User: A phenylalanine sits on a helix near the C-terminus of my target, the group 1 truncated hemoglobin of Bailinhaonella thermotolerans. How does this nanobody meet it?

Target: MDLSVYERLGGSYTLARVIPHFYVRLLTDSALAGRLRGVDVGRLACRQLEFLGALMGGPPMGRDVDLAGAHRRLGITDGDFDRAVAHLAESLRAHGATAEEAEVVVECVGLFRDQIVSAPVDTA

Starting nanobody: QVQLQESGGGLVQAGGSLRLSCAASGNLDNIVKMGWYRQAPGKERELVAGILGGGGTIYADSVKGRFTISRDNAKNTVYLQMNSLKPEDTAVYYCAVHLVRRSGGVRLESYWGQGTQVTVSS

This is the structural model for those sequences.
């Protein structure tokens, strides 16, 4: 049996290192840092660890996924999304993912683009 | 190869219910997400509901609380129970499955059904 990307990379231990590195990259990217102003990064990181783990073939989430609710007021554009997933790919590669594995994870996250991207100023 | 067959669409009065089915066949190893998208005339296709390979569910905000997605693993079939239907739910509904293939290199593959019309009259 082929190992899942999750198993091959070392499971939750590795993701617990990937996610903080990913957020450091986002917060230091001047094009994205403003979107994260006032965000509780620690709380989001825990939820993202569960979500990414499930996408990579790890344990199922214990709850429904509310990506739209989690991102609704951040004003994420398509360009912001593309830039963010590039940082995710770099963080995965920095922690042992092959280029192919990082690309597949980014593509899997891409299946949820319309739940994450919102119109800027989409308030009634 | 994966084949998807949708059924269960039709015309229903507002407030009514419909149940969509999508039977999948072929090599279904390593599903990332399986579920339903919809496209109304002049609009982009949007995710309605999905089941992750591990069993977690996701819903569009506009259908949360009204629609329920479920899966029968023995038949490789996913269902969308649509309750409290509104005219704005009128669209063609498409079943989709997204899988990771690991033989011959790792890649994401996506397969789509032909679509089934749902029309909700006021």
């Amino acid at each position: 049996m082929d190992l899942s990307v999750y198993e091959r990379l070392g499971g939750s231990y590795t993701l617990a290192r990937v996610i903080p590195h990913f957020y450091v990259r986002l917060l230091t990217d001047s094009a994205l840092a403003g979107r994260l102003r006032g965000v509780d990064v620690g709380r989001l990181a825990c939820r993202q660890l569960e979500f990414l783990g499930a996408l990579m073939g790890g344990p199922p989430m214990g709850r429904d996924v509310d990506l739209a609710g989690a991102h609704r007021r951040l004003g994420i554009t398509d360009g912001d999304f593309d830039r963010a997933v590039a940082h995710l790919a770099e963080s995965l590669r920095a922690h042992g993912a092959t280029a192919e594995e990082a690309e597949v994870v980014v593509e899997c996250v891409g299946l949820f683009r319309d739940q994450i991207v919102s119109a800027p100023v989409d308030t009634a | 190869q994966v084949q998807l067959q949708e059924s269960g669409g039709g015309l229903v009065q507002a407030g009514g219910s419909l149940r969509l089915s999508c039977a999948a066949s072929g090599n279904l190893d390593n599903i990332v997400k399986m579920g339903w998208y919809r496209q109304a005339p002049g609009k982009e296709r949007e995710l309605v509901a999905g089941i992750l390979g591990g069993g977690g569910t996701i819903y569009a905000d506009s259908v949360k609380g009204r629609f329920t997605i479920s899966r029968d693993n023995a038949k490789n079939t996913v269902y969308l129970q649509m309750n409290s239907l509104k005219p704005e739910d009128t669209a063609v509904y498409y079943c989709a499955v997204h899988l990771v293939r690991r033989s011959g290199g790792v890649r994401l593959e996506s397969y789509w059904g032909q679509g089934t019309q749902v029309t909700v009259s006021s």

Reply: The structures and binding effects here are all computed, with no experimental measurements behind them. That residue, target F112, touches binder K33 in CDR1 and L52 and I58 in CDR2. The binder's CDR3 lies along the target helix from E100 to L111.

User: Is the binder mutant with T57Q and V106W stronger?

Reply: No, it is predicted to bind about as well, so neither swap is kept. In CDR2, Q57 retains the backbone hydrogen bond with target V65 but loses threonine's bond to target D64. In CDR3, W106 adds target V5 and E101 to valine's contacts with E100 and V104. The gain and loss may cancel.

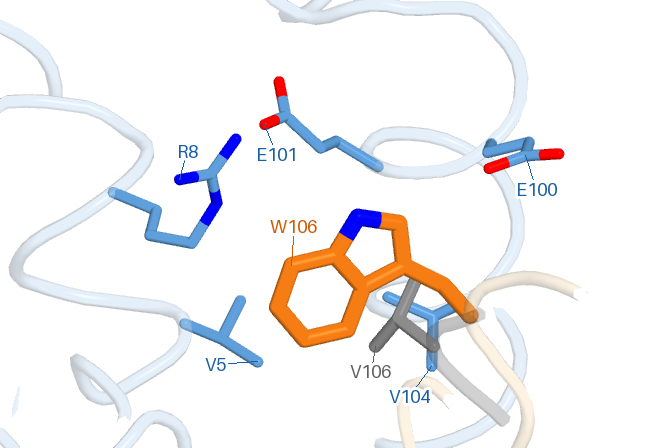
V106W, with the old side chain gray, the new one orange, and target V5, R8, E100, E101 and V104 blue. These views use one predicted model apiece and draw its polar contacts as dashes; only those that persist from model to model count as bonds in the text.

User: Do I58L and R102E give the target a stronger partner?

Reply: No, a weaker one is predicted, in a different pose. Binder residue 58 leaves target V65, L67 and F112 for E100, while CDR3 residue 102 moves from target D2 to F112 and Q115. Reversing a charge beside the acidic D2 may disfavor the original arrangement.

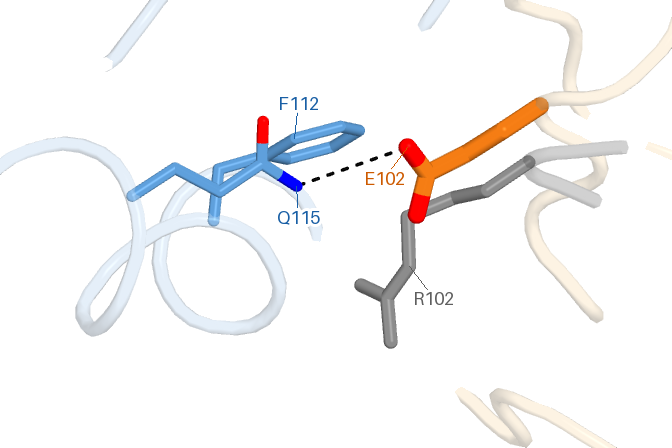
R102E with target F112 and Q115, the old binder laid onto the new pose.

User: If R102L and V106I were the only differences, would binding remain the same?

Reply: No, predicted binding falls sharply. Binder R102 originally touches target D2, and V106 touches target E100 and V104. The mutant cannot be placed reliably, so there are no new contacts to explain the drop.

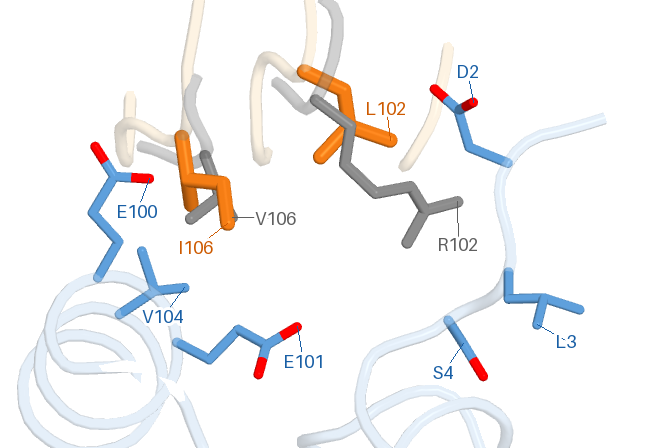
V106I and R102L laid onto the earlier pose, near target D2, E100 and V104.

User: With L52Y and I58L, would the complex be more or less stable?

Reply: Much less stable, as modelled, with no dependable pose. Both original CDR2 residues rest against target F112. Tyrosine's bulk or leucine's different branching could spoil that fit.

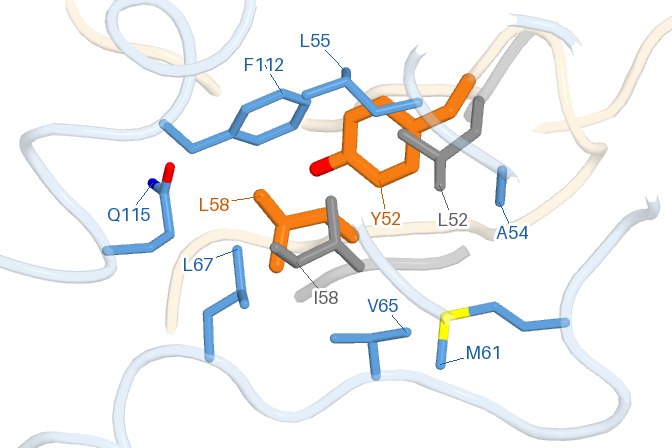
L52Y and I58L among target L55, V65, L67 and F112.

User: Any binding penalty from K33G and I58V?

Reply: Yes, a large predicted penalty, and the docking becomes uncertain. Binder K33 touches target F112 and hydrogen-bonds to the backbone of target L111. Glycine removes that side chain and valine shortens binder I58, so together they may leave the phenylalanine poorly covered.

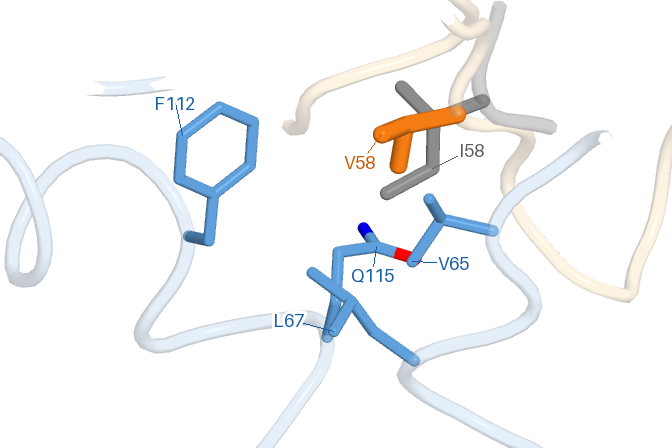
I58V beside target V65, L67, F112 and Q115.

User: Is the mutant with K33M and G53L a stronger binder?

Reply: No, it is predicted to be far weaker, without a settled pose. Methionine cannot donate lysine's hydrogen bond to target L111. Binder G53 has no steady target contact, but leucine there might distort CDR2. Either swap could be responsible.

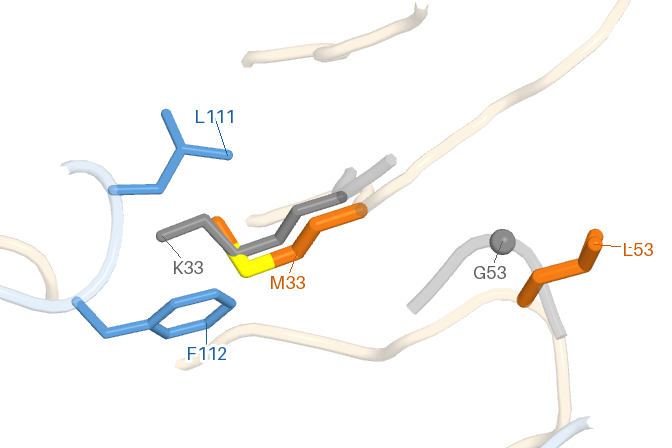
K33M and G53L with target L111 and F112.

User: Would T57L and R107I make a stronger partner for the target?

Reply: No, the prediction is a weaker one. Binder L57 only grazes target V65, losing threonine's hydrogen bonds with it and with target D64. CDR3 residue 107 just brushes target V104 before and after, so the lost bonds seem the likelier cause.

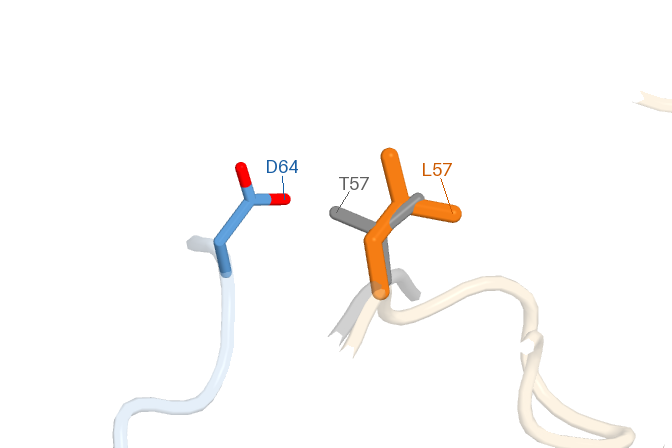
T57L beside target D64.

User: Would binding stay the same with only L52F and R107E?

Reply: No, it is expected to decrease greatly, and no clear pose emerges. Phenylalanine may crowd the place where binder L52 meets target F112. The other swap brings negative charge near a helix bearing target E100 and E107, which could also hurt.

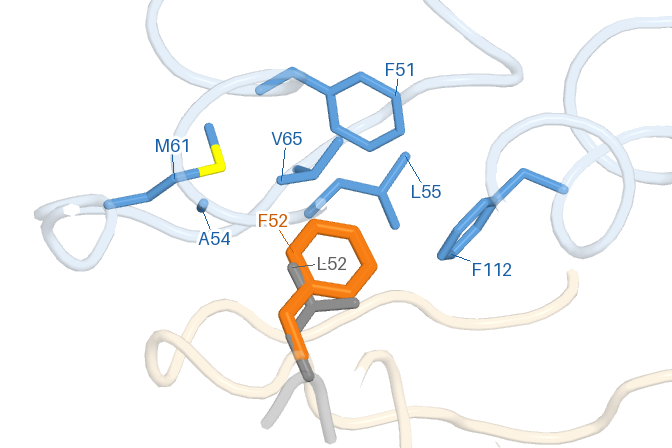
L52F among target F51, L55, V65 and F112.

User: Would L52K and V100T make the complex more or less stable?

Reply: Far less stable in the prediction, with the binder's placement unresolved. Binder L52 and CDR3's V100 make nonpolar contacts with target F112 and V104, respectively. Burying a charge or a hydroxyl there probably means shedding water with little in return.

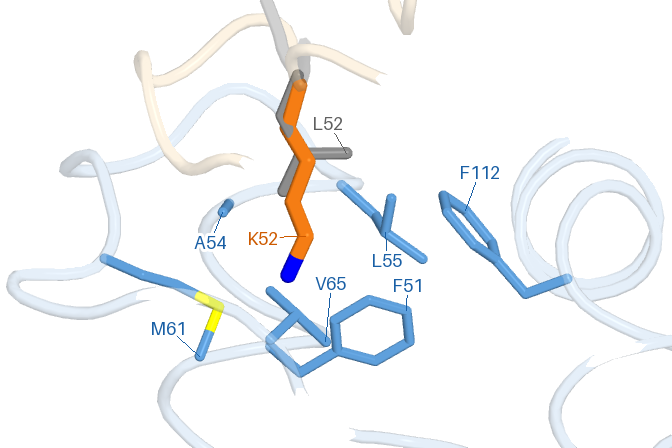
L52K laid onto the earlier pose, near target F51, L55, V65 and F112.

User: Is there a binding penalty from K33Y and L52V?

Reply: None; it's a predicted bonus, and this becomes the best design so far. Binder Y33 gives up the hydrogen bond to target L111 but stays against F112. V52 touches target F51 and V65 as well as F112, which the binder's framework L47 now also reaches. A smaller residue at 52 and a ring at 33 may let the surfaces nest better, though neither swap is tested alone.

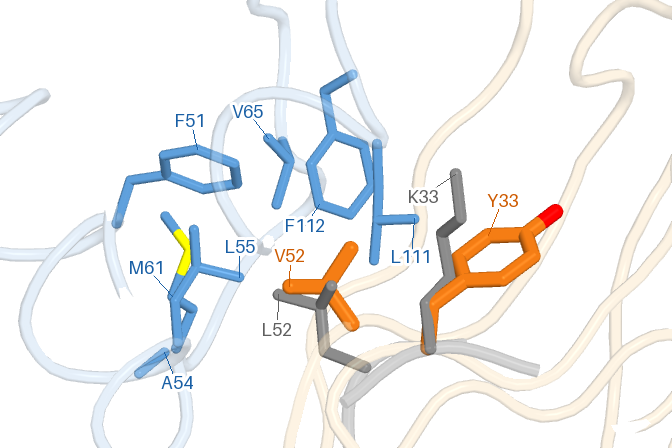
L52V and K33Y with target F51, V65, L111 and F112.

User: Does adding R102K and G105D to that design make a stronger binder?

Reply: No, a weaker one, as computed. In the best design so far, R102 touches target D2 and L3 and hydrogen-bonds to the latter's backbone, whereas lysine hardly reaches L3. In CDR3, D105 presses a like charge against target E100, which glycine only skims. A new backbone hydrogen bond from binder L47 to target D114 apparently fails to compensate.

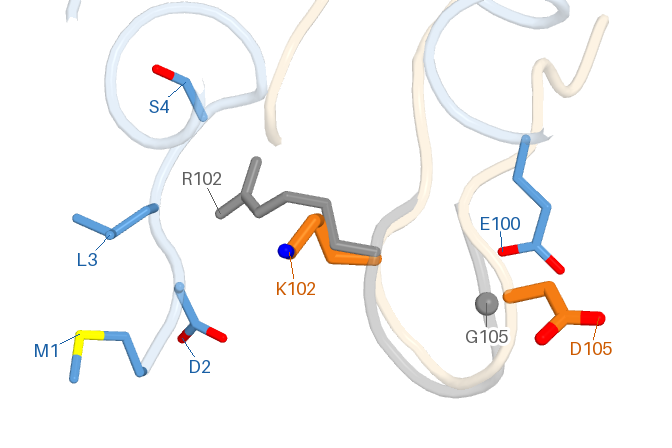
R102K and G105D near target D2, L3 and E100.

User: Do H98Y and V100L give the target a stronger partner than the best design so far?

Reply: No, a much weaker one is predicted, with no trustworthy pose. These CDR3 residues originally lie against target L111 and V104, respectively. Both swaps add bulk where the helix may leave little room.

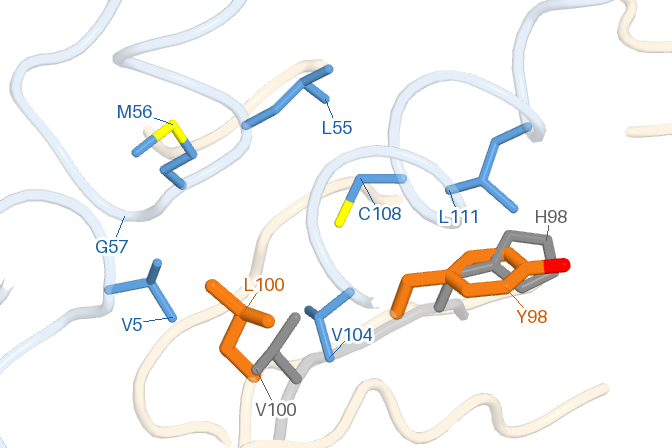
V100L and H98Y near target V104, C108 and L111.

User: If R102S and V106L were the only changes, would binding hold level?

Reply: No, predicted binding increases, and both swaps carry forward. Binder S102 trades arginine's contacts for a hydrogen bond to target D2. Where valine touches only target V104, L106 also reaches target V5, E100 and E101, with a backbone hydrogen bond to E100. Binder V32 gains target L55, and binder L108 gains target C108, suggesting that the loops sit more snugly.

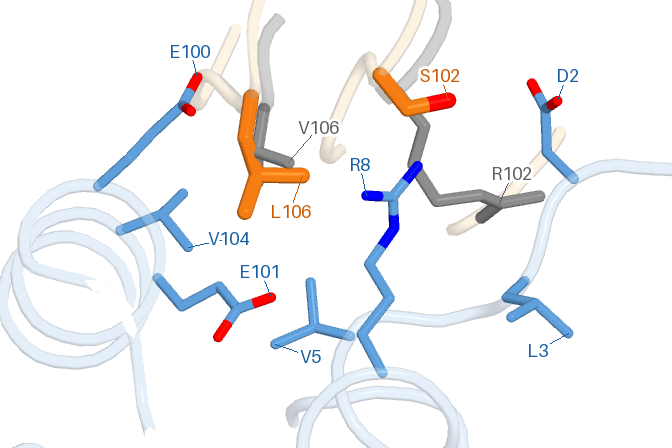
V106L and R102S with target D2, V5, E100, E101 and V104.

User: If V32Y and I58W went in, would the complex be more or less stable?

Reply: Much less stable, by prediction, and no convincing pose appears. Binder V32 in CDR1 sits against target L55, C108 and L111, and binder I58 against target V65, L67 and F112. Large rings may overfill either spot.

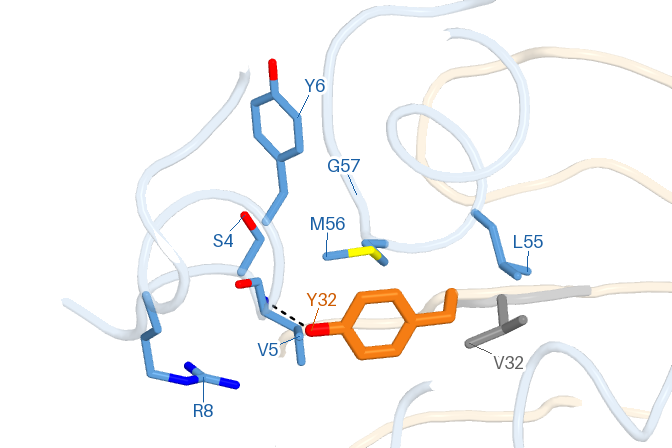
V32Y near target V5, Y6, L55 and M56.

User: Any binding penalty from T57N and I58M?

Reply: None; the computed effect is a gain, and both are kept. Binder N57 loses the bond to target D64 but retains the backbone pairing with V65. M58 keeps isoleucine's partners, target V65, L67 and F112. Binder G55 gains a backbone hydrogen bond with target M61, while binder V52 loses target F112 and binder L106 loses target V5. Flexible methionine may help CDR2 settle along the target loop, but the contacts don't establish that.

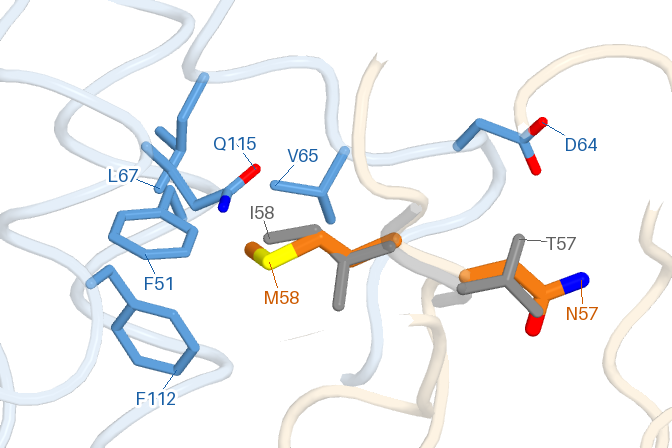
I58M and T57N beside target D64, V65, L67 and F112.

User: Which design is best overall?

Reply: The one carrying K33Y, L52V, T57N, I58M, R102S and V106L. It is predicted to bind far better than the start, with a confidently modelled interface.

Its sequence: QVQLQESGGGLVQAGGSLRLSCAASGNLDNIVYMGWYRQAPGKERELVAGIVGGGGNMYADSVKGRFTISRDNAKNTVYLQMNSLKPEDTAVYYCAVHLVRSSGGLRLESYWGQGTQVTVSS

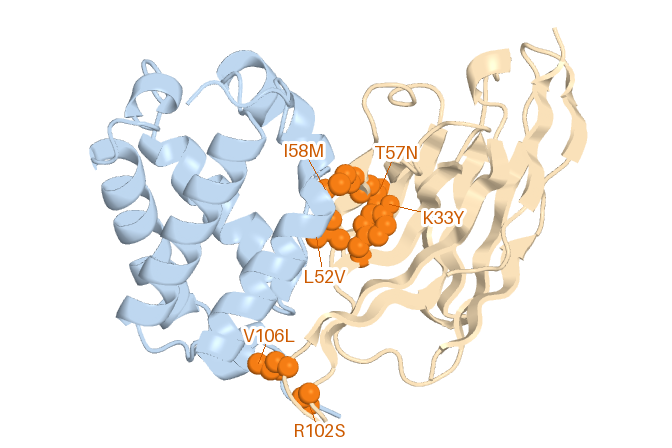
The whole final complex, with the target pale blue, the binder pale orange and the side chains that differ from the start as orange spheres.

User: What does this target want from a binder?

Reply: The predictions favor a hydrophobic collar around target F112, made of aromatic Y33, L47 and flexible M58, with a small nonpolar V52 against target F51, L55 and V65. Binder G55 and a polar residue at 57 pair backbones with target M61 and V65. The binder's framework D61 and K64 form salt bridges with target R72 and D66, respectively.

Along the target helix from E100 to L111, they favor modestly sized, mostly nonpolar side chains: binder V32, H98, V100, L106 and L108. A small polar residue at binder 102 suits target D2.

They disfavor rings or charge at binder 52, leucine at 57, leucine, valine or tryptophan at 58, extra bulk at 32, 98 and 100, and acidic residues facing target D2 or E100. Because the swaps all come in pairs, each preference at a single position is an inference.